The target was an ANR family transcriptional regulator from Cedecea neteri, possibly a single domain of it: MAKIVEHAARNNFGQYAVGAGRAEREGQWLKAALLWRNAHASARDGACREWAEIRIAFCEKAKSRGWRGSHECQGV

The starting binder was a 121-residue nanobody (VHH): DVQLQESGGGSVQAGGSLTLSCTASGLTSRDNLMGWYRQAPGKERELIATISNRGAAAYKDSVQGRFIITRDNTGDNTKSTVTLQMNRLKPEDTAVYYCNTLDLIRWTHTWGQGTRVTVSS

Modelled complex:
Amino acid sequence: MAKIVEHAARNNFGQYAVGAGRAEREGQWLKAALLWRNAHASARDGACREWAEIRIAFCEKAKSRGWRGSHECQGV
Amino acid sequence: DVQLQESGGGSVQAGGSLTLSCTASGLTSRDNLMGWYRQAPGKERELIATISNRGAAAYKDSVQGRFIITRDNTGDNTKSTVTLQMNRLKPEDTAVYYCNTLDLIRWTHTWGQGTRVTVSS
Repeated sequence: MAKIVEHAARNNFGQYAVGAGRAEREGQWLKAALLWRNAHASARDGACREWAEIRIAFCEKAKSRGWRGSHECQGV
Repeated sequence: DVQLQESGGGSVQAGGSLTLSCTASGLTSRDNLMGWYRQAPGKERELIATISNRGAAAYKDSVQGRFIITRDNTGDNTKSTVTLQMNRLKPEDTAVYYCNTLDLIRWTHTWGQGTRVTVSS
């Protein structure tokens, strides 16, 4: 069991969620949705999964509607 | 320590409106989400609205179009006020509403004490 693998697994939700937030700010809705899906899979508790679920739905809706982010610097 | 202070709950007739407020202090990073959960009698607590530090809002389908979450960050990013405007309220919206923060760096939830909303038919 390698320590690098263990640390990555323990930190994955936050890293994915921060990355998803950046993608939202840039209007990269597909990327944001994929990152929130990875955050969802990495979540340690139901509360974090719920957050990811709602953000996934928002990002997928934004992508399908072609939103550019009317608040370009206000994604996450 | 993050501190949350909620207000604005009360009783209203169906079709009415209420505004909930939550002031967060002691925020330690900009990488956080704030949101509102609610817990109706006999049901599990559910997340209904989220808002990023930059104001991007997303909602559960059951409140989409009726509820509006907004966020105002003040000073040095250690304080935020989050507001939930609840319109066209239904008896099904009767619940205790909890403000929550999720720190995306530390993965910590901080919960408010809850404010009761009762919607009469």

The site lay on the target's helices. It combined nonpolar side chains (F13, A17, V18, W36, W51, I54, F58) with charged and polar ones (including R22, R25, E50, R55 and S70). All structures and binding effects described here were inferred by computation, not observed. Residues are numbered sequentially along each chain, not by an antibody scheme. Each mutant was made from the working design, the best found up to that point.

## Mutant 1: W107G

This mutation removed a large aromatic side chain from CDR3. The starting nanobody had no reliable pose on the target, so W107 had no assignable contacts. With W107G in place, predicted binding stayed about level. The pose remained uncertain, and the mutation was set aside.

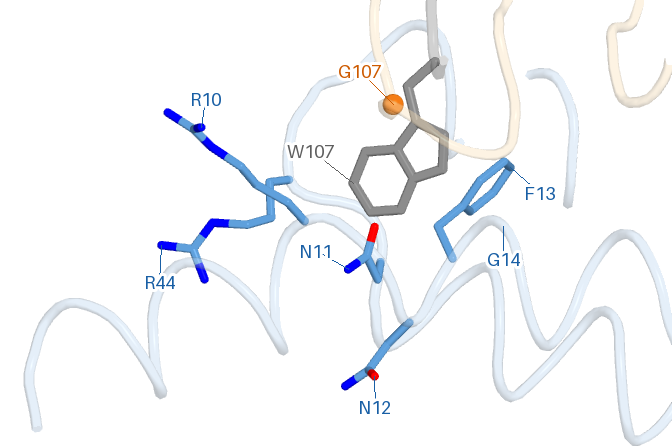
W107G near target N11, F13 and R44, with the old side chain gray, the new one orange and target residues blue. Dashes in these pictures mark polar contacts in a single prediction; a bond that most other predictions lack is treated as absent in the text.

## Mutant 2: S52Y/A58F

Two small CDR2 residues, neither with known contacts, became aromatic. The modeled pair appeared to impair binding and was discarded. There was still no dependable pose from which to read a cause.

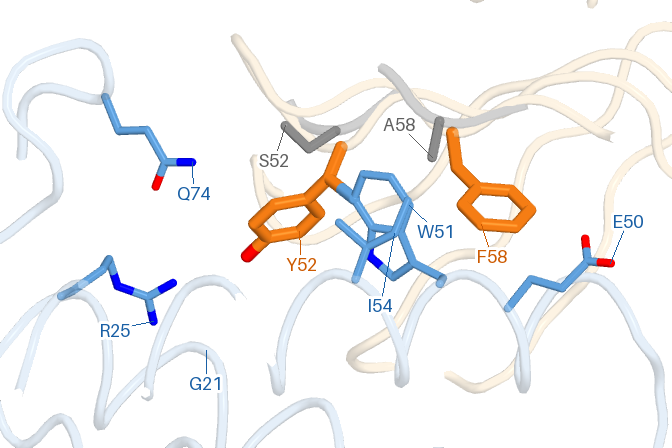
S52Y/A58F near target R25, W51 and I54, with the old binder laid onto the new pose.

## Mutant 3: R54Q/I105L

R54Q removed a positive charge from CDR2, and I105L moved a side-chain branch in CDR3. Neither old residue had a defined partner. Relative to the working design, the pair was predicted to favor complex formation, and both mutations were carried forward.

A credible pose emerged, with binder Q54 against target R25 and binder L105 against target V18. A neutral glutamine probably suited the neighborhood of R25 better than another arginine, and leucine offered V18 a nonpolar partner. Their separate contributions were unknown.

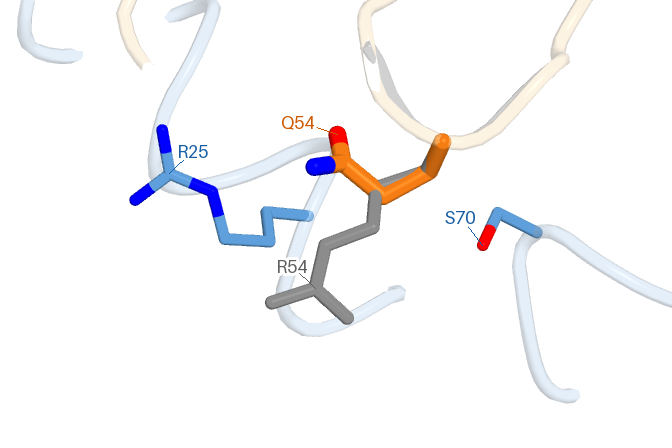
R54Q near target R25 and S70, with the old binder laid onto the new pose.

## Mutant 4: L33R/I51N

Binder L33, in CDR1, rested against target W36, W51 and R55, while I51, in CDR2, only grazed R55. With L33R/I51N in place, predicted binding fell, and the pair was rejected.

The pose was no longer well defined. Arginine may have brought an unwelcome charge beside target R55 and the two tryptophans, although the polar N51 could also have unsettled CDR2.

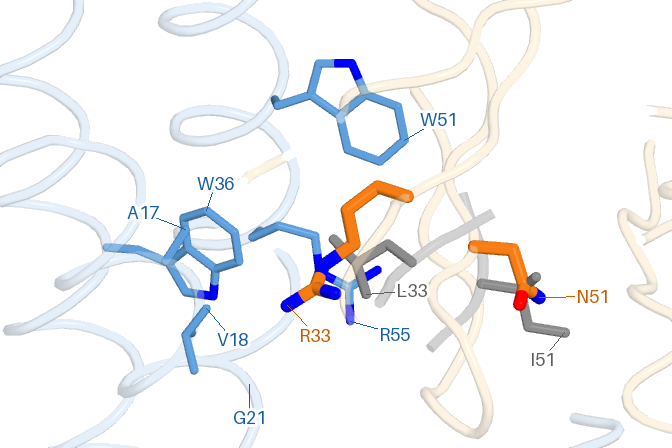
L33R/I51N near target W36, W51 and R55.

## Mutant 5: G35E/T50K

Binder G35, in CDR1, made slight contact with target W51. T50, in CDR2, lay against target W51 and I54 and hydrogen-bonded to R55. The modeled substitutions appeared to impair binding severely and were dropped.

No reliable pose remained. Both put long, charged side chains where small ones had approached the target tryptophan, so crowding and charge burial were plausible causes.

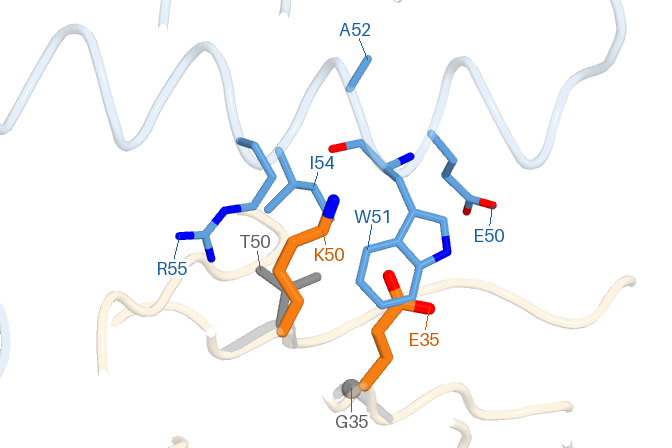
G35E/T50K near target W51, I54 and R55, with the mutant laid onto the earlier design's pose.

## Mutant 6: Q54M/N100I

Binder Q54 lay against target R25, and N100, in CDR3, brushed target W51. Relative to the working design, Q54M/N100I left predicted complex formation about the same and was not adopted.

Binder M54 touched target R25 and S70, while I100 packed against target W51. The hydrogen bond to W51 passed from binder Y37 to H109, and binder W111 and Q113 lost contact with target I4 and A2. The gains and losses may have canceled.

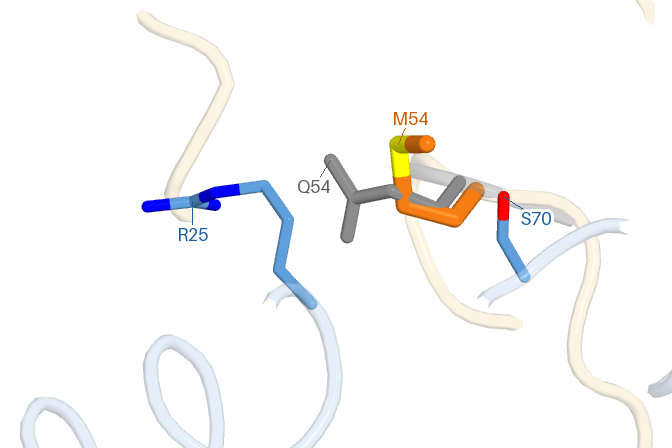
Q54M near target R25 and S70.

## Mutant 7: D31Y/Y59I

Binder D31, in CDR1, formed salt bridges with target R22 and R25. Y59, in CDR2, lightly touched target I54. With D31Y/Y59I in place, predicted binding declined, so the working design stood.

Binder Y31 merely grazed R22, and I59 still only brushed I54. The pose shifted, bringing binder A58 onto target I54 and N100 onto target W51. Binder L47 lost its contacts with target E50 and I54, and T108 left target V5. Removing an acid from beside two arginines was a likely cost, though it was not tested alone.

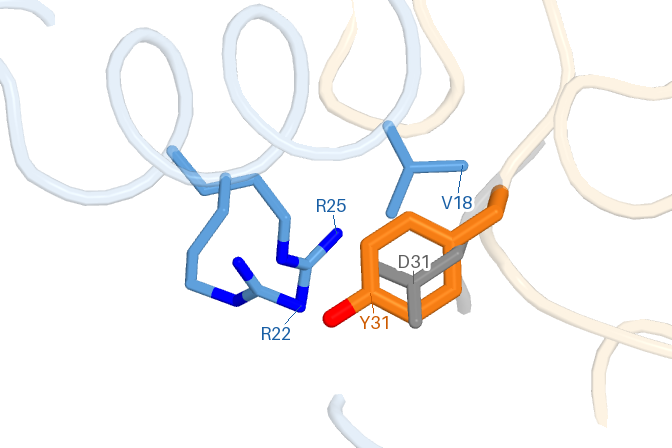
D31Y near target V18, R22 and R25.

## Mutant 8: L33Y/T50V

Both old residues packed against target W51; L33 also met W36 and R55, and T50 met I54 and hydrogen-bonded to R55. In the model, L33Y/T50V appeared to weaken binding, and it was discarded.

The pose became uncertain. Valine resembles threonine in shape but lacks its hydroxyl, and tyrosine needs more room than leucine. Either a lost hydrogen bond or crowding could have been responsible.

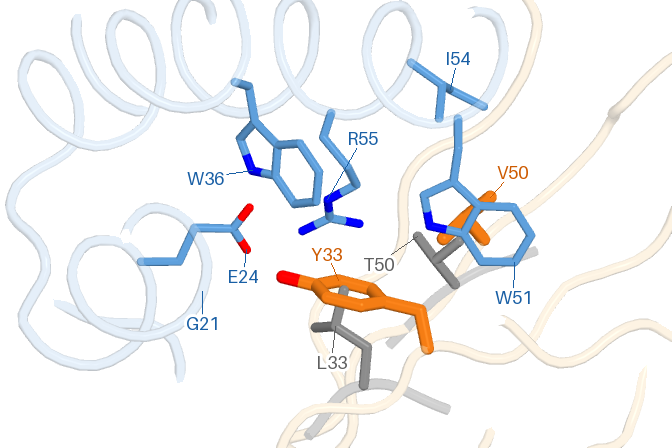
L33Y/T50V near target W36, W51, I54 and R55.

## Mutant 9: A58I/Y59V

In CDR2, A58 sat against target F58, and Y59 skimmed target I54. Relative to the working design, the pair was predicted to disfavor complex formation and was not kept.

No dependable pose was found. Both mutants with a larger residue at binder position 58 had fared worse, suggesting limited room, but each carried a second mutation.

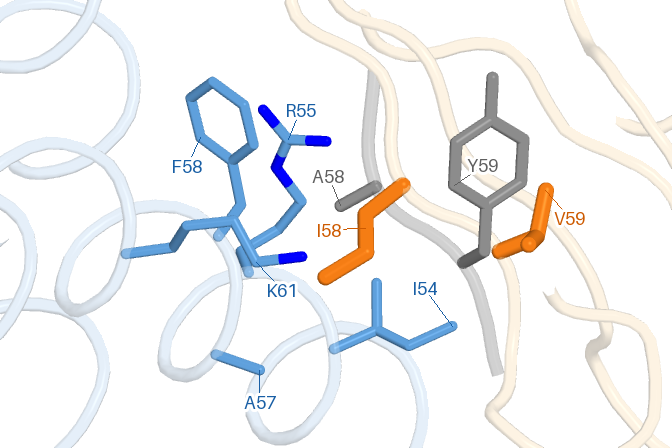
A58I/Y59V near target I54, R55 and F58.

## Mutant 10: G35F/L102I

Binder G35 just reached target W51, and L102, in CDR3, packed against it. With G35F/L102I in place, predicted binding fell sharply, and the mutant was rejected.

The pose was lost. Adding a phenyl ring at a glycine was the more drastic change and may have obstructed W51, although an effect of isoleucine's different branching could not be excluded.

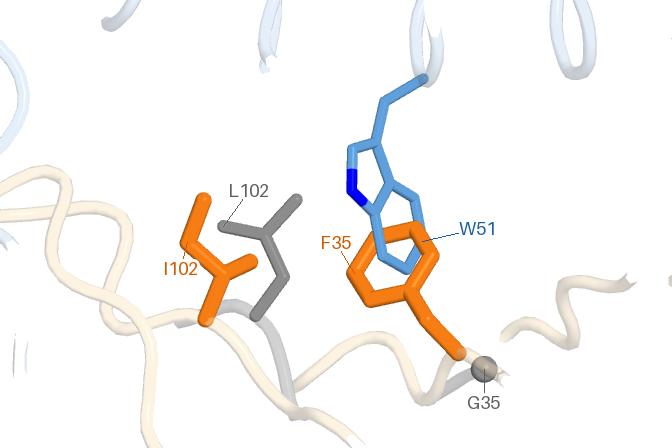
G35F/L102I near target W51, with the mutant laid onto the earlier design's pose.

## Mutant 11: H109P

Binder H109, in CDR3, shared a backbone-to-backbone hydrogen bond with target E6 and rested on target W51. Modeled alone, H109P appeared to enhance binding, and it joined the working design.

P109 made no consistent target contact. The pose shifted, and binder L105, T108 and W111 lost their packing against target V18, V5 and I4, respectively. These losses did not explain the gain. Proline restricts the backbone and may have favored a more suitable loop shape.

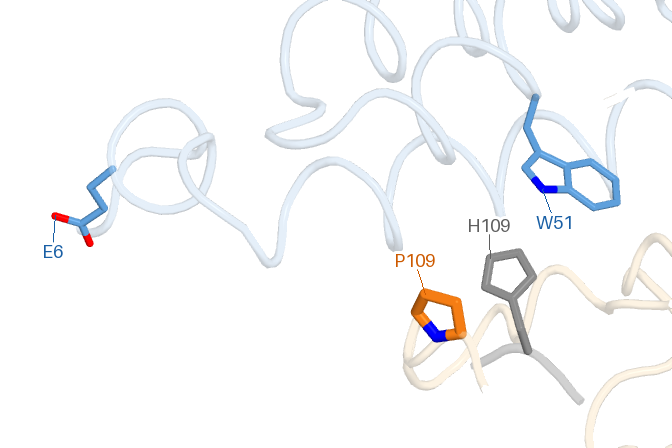
H109P near target E6 and W51.

## Mutant 12: L102P/W107G

Binder L102 now packed against target F13, W36 and W51, whereas W107 had no steady partner. Relative to the working design, L102P/W107G was predicted to favor complex formation, and both mutations were retained.

P102 kept the contacts with F13 and W51 and exchanged W36 for A17; G107 had no consistent target contact. Proline's compact ring may have fitted the aromatic surface while stiffening CDR3, and glycine may have eased a turn. W107G had been neutral earlier, but in a design without a defined pose, so credit could not be divided.

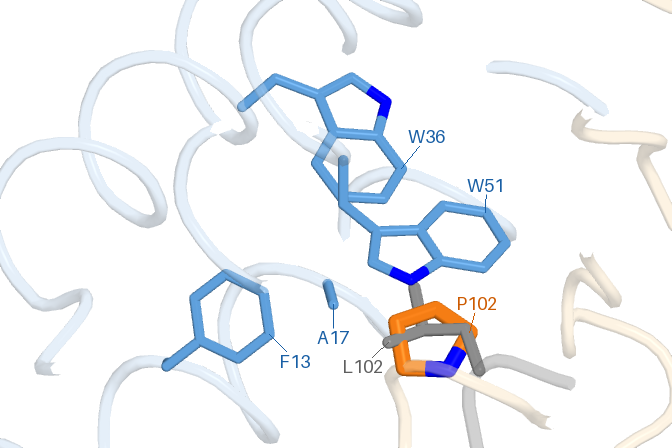
L102P near target F13, A17, W36 and W51.

## Mutant 13: T50W/N100W

Binder T50 packed against target W51 and R55 and hydrogen-bonded to the latter, while N100 grazed W51. With both changed to tryptophan, predicted binding dropped steeply, and the pair was discarded.

No credible pose survived. Two bulky rings probably overfilled the space around target W51. Like lysine and valine before it, tryptophan at binder position 50 also removed the threonine hydroxyl.

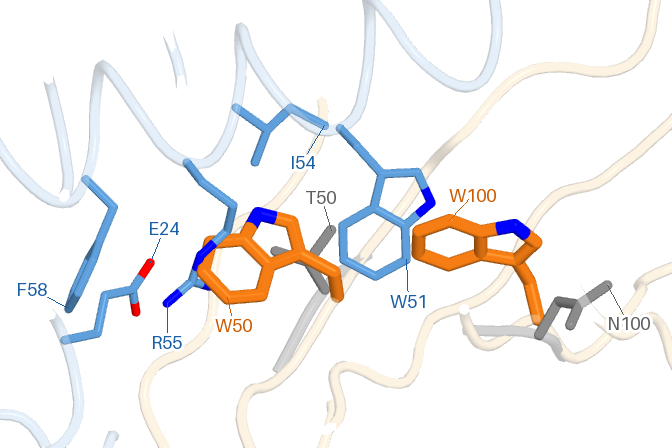
T50W/N100W near target W51, I54 and R55, with the mutant laid onto the earlier design's pose.

## Mutant 14: R30N/G35K

Binder R30, in CDR1, lay against target R25 despite their like charges, and G35 lightly touched target W51. The modeled pair appeared to impair binding greatly and was dropped.

The pose became unreliable. Any relief of repulsion by R30N may have been outweighed by forcing a lysine next to W51.

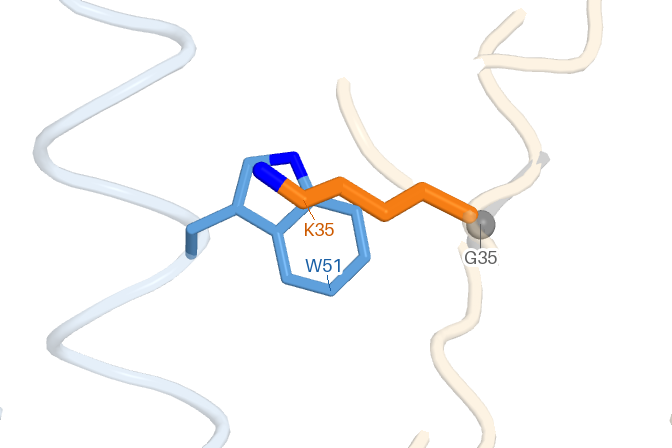
G35K near target W51, with the mutant laid onto the earlier design's pose.

## Mutant 15: L105V

By this stage, binder L105 only brushed target N11. Relative to the working design, L105V was predicted to disfavor complex formation, so leucine stayed.

V105 had no steady target contact, but so small a loss hardly explained the result. Valine, like the original isoleucine, branches next to the backbone and may have suited the loop less well than leucine.

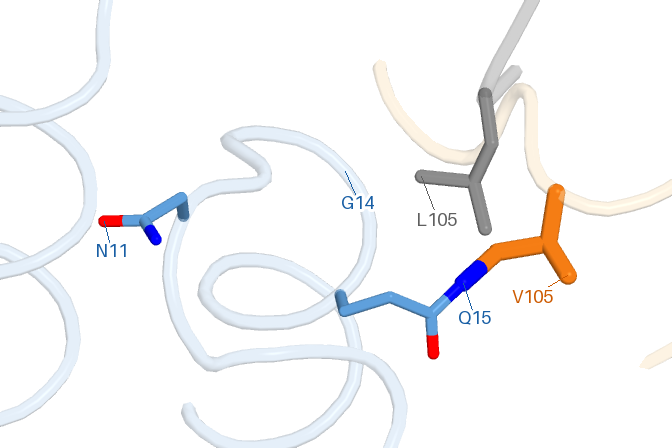
L105V near target N11, G14 and Q15.

## Mutant 16: D31S/G35S

Binder D31 packed against target G21 and R22 and formed a salt bridge with R25; G35 bordered target W51. With both changed to serine, predicted binding fell markedly, and the mutant was rejected.

No reliable pose remained. Serine, like tyrosine earlier, could not supply the charge of D31. Every mutant altering G35 had also fared far worse, hinting that even a small side chain was too much there, though that position was never changed alone.

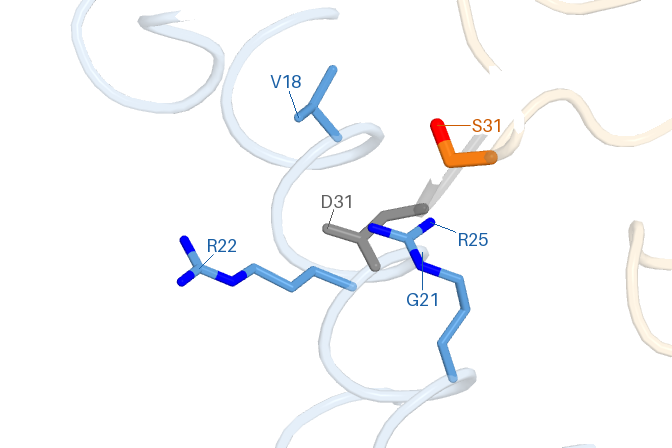
D31S near target G21, R22 and R25.

## Mutant 17: L33K/L105G

Binder L33 lay against target W36, W51 and R55, and L105 grazed target N11. In the model, L33K/L105G appeared to impair binding severely, and it was not kept.

The pose was again undefined. Lysine, like arginine, probably suited the tryptophans and nearby R55 poorly, while glycine removed a leucine already favored over valine.

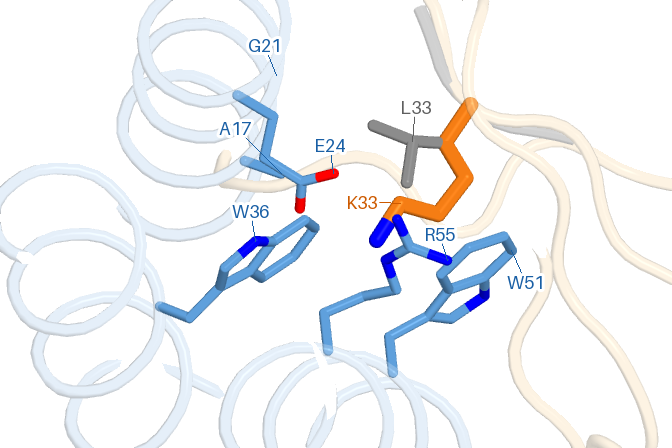
L33K near target W36, W51 and R55, with the mutant laid onto the earlier design's pose.

## What the target favored

The best design was mutant 12, carrying R54Q/L102P/I105L/W107G/H109P: DVQLQESGGGSVQAGGSLTLSCTASGLTSRDNLMGWYRQAPGKERELIATISNQGAAAYKDSVQGRFIITRDNTGDNTKSTVTLQMNRLKPEDTAVYYCNTPDLLRGTPTWGQGTRVTVSS

Its predicted binding was far better than that of the starting nanobody, although the modeled interface was only moderately certain.

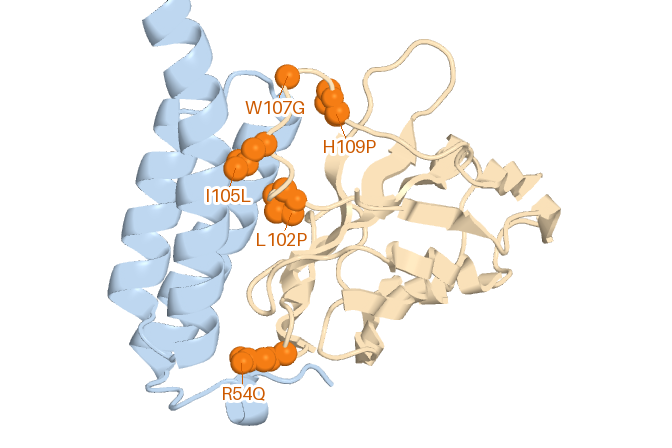
The final complex, with the target pale blue, the binder pale orange and side chains that differ from the start shown as orange spheres.

The predictions favored a close, uncharged fit around target W51. Binder L33 and P102 supplied nonpolar surface, framework Y37 packed against the tryptophan and hydrogen-bonded to it, and T50 combined packing with a hydrogen bond to target R55. Glycine at binder position 35 appeared to leave necessary room.

Around this center, the favored design matched the target's charges. Binder D31 paired with target R25, and framework K60 with target E50. Neutral Q54 lay against target R25 and hydrogen-bonded to S70. Binder L47 packed against target E50, W51 and I54, and the small A56 and A58 met target F58. Backbone hydrogen bonds linked L47 to target E50 and A56 to target R55. In CDR3, D103 touched target V18, and the predictions favored L105 and P109 despite their scant contacts, perhaps for loop shape.

The predictions argued against bulk or charge at binder positions 33 and 50, any side chain at 35, enlargement at 58 and loss of the acid at 31. These cautions rested on double mutants, so they were less certain than the preferences for P109 over histidine and L105 over valine, each of which was tested alone.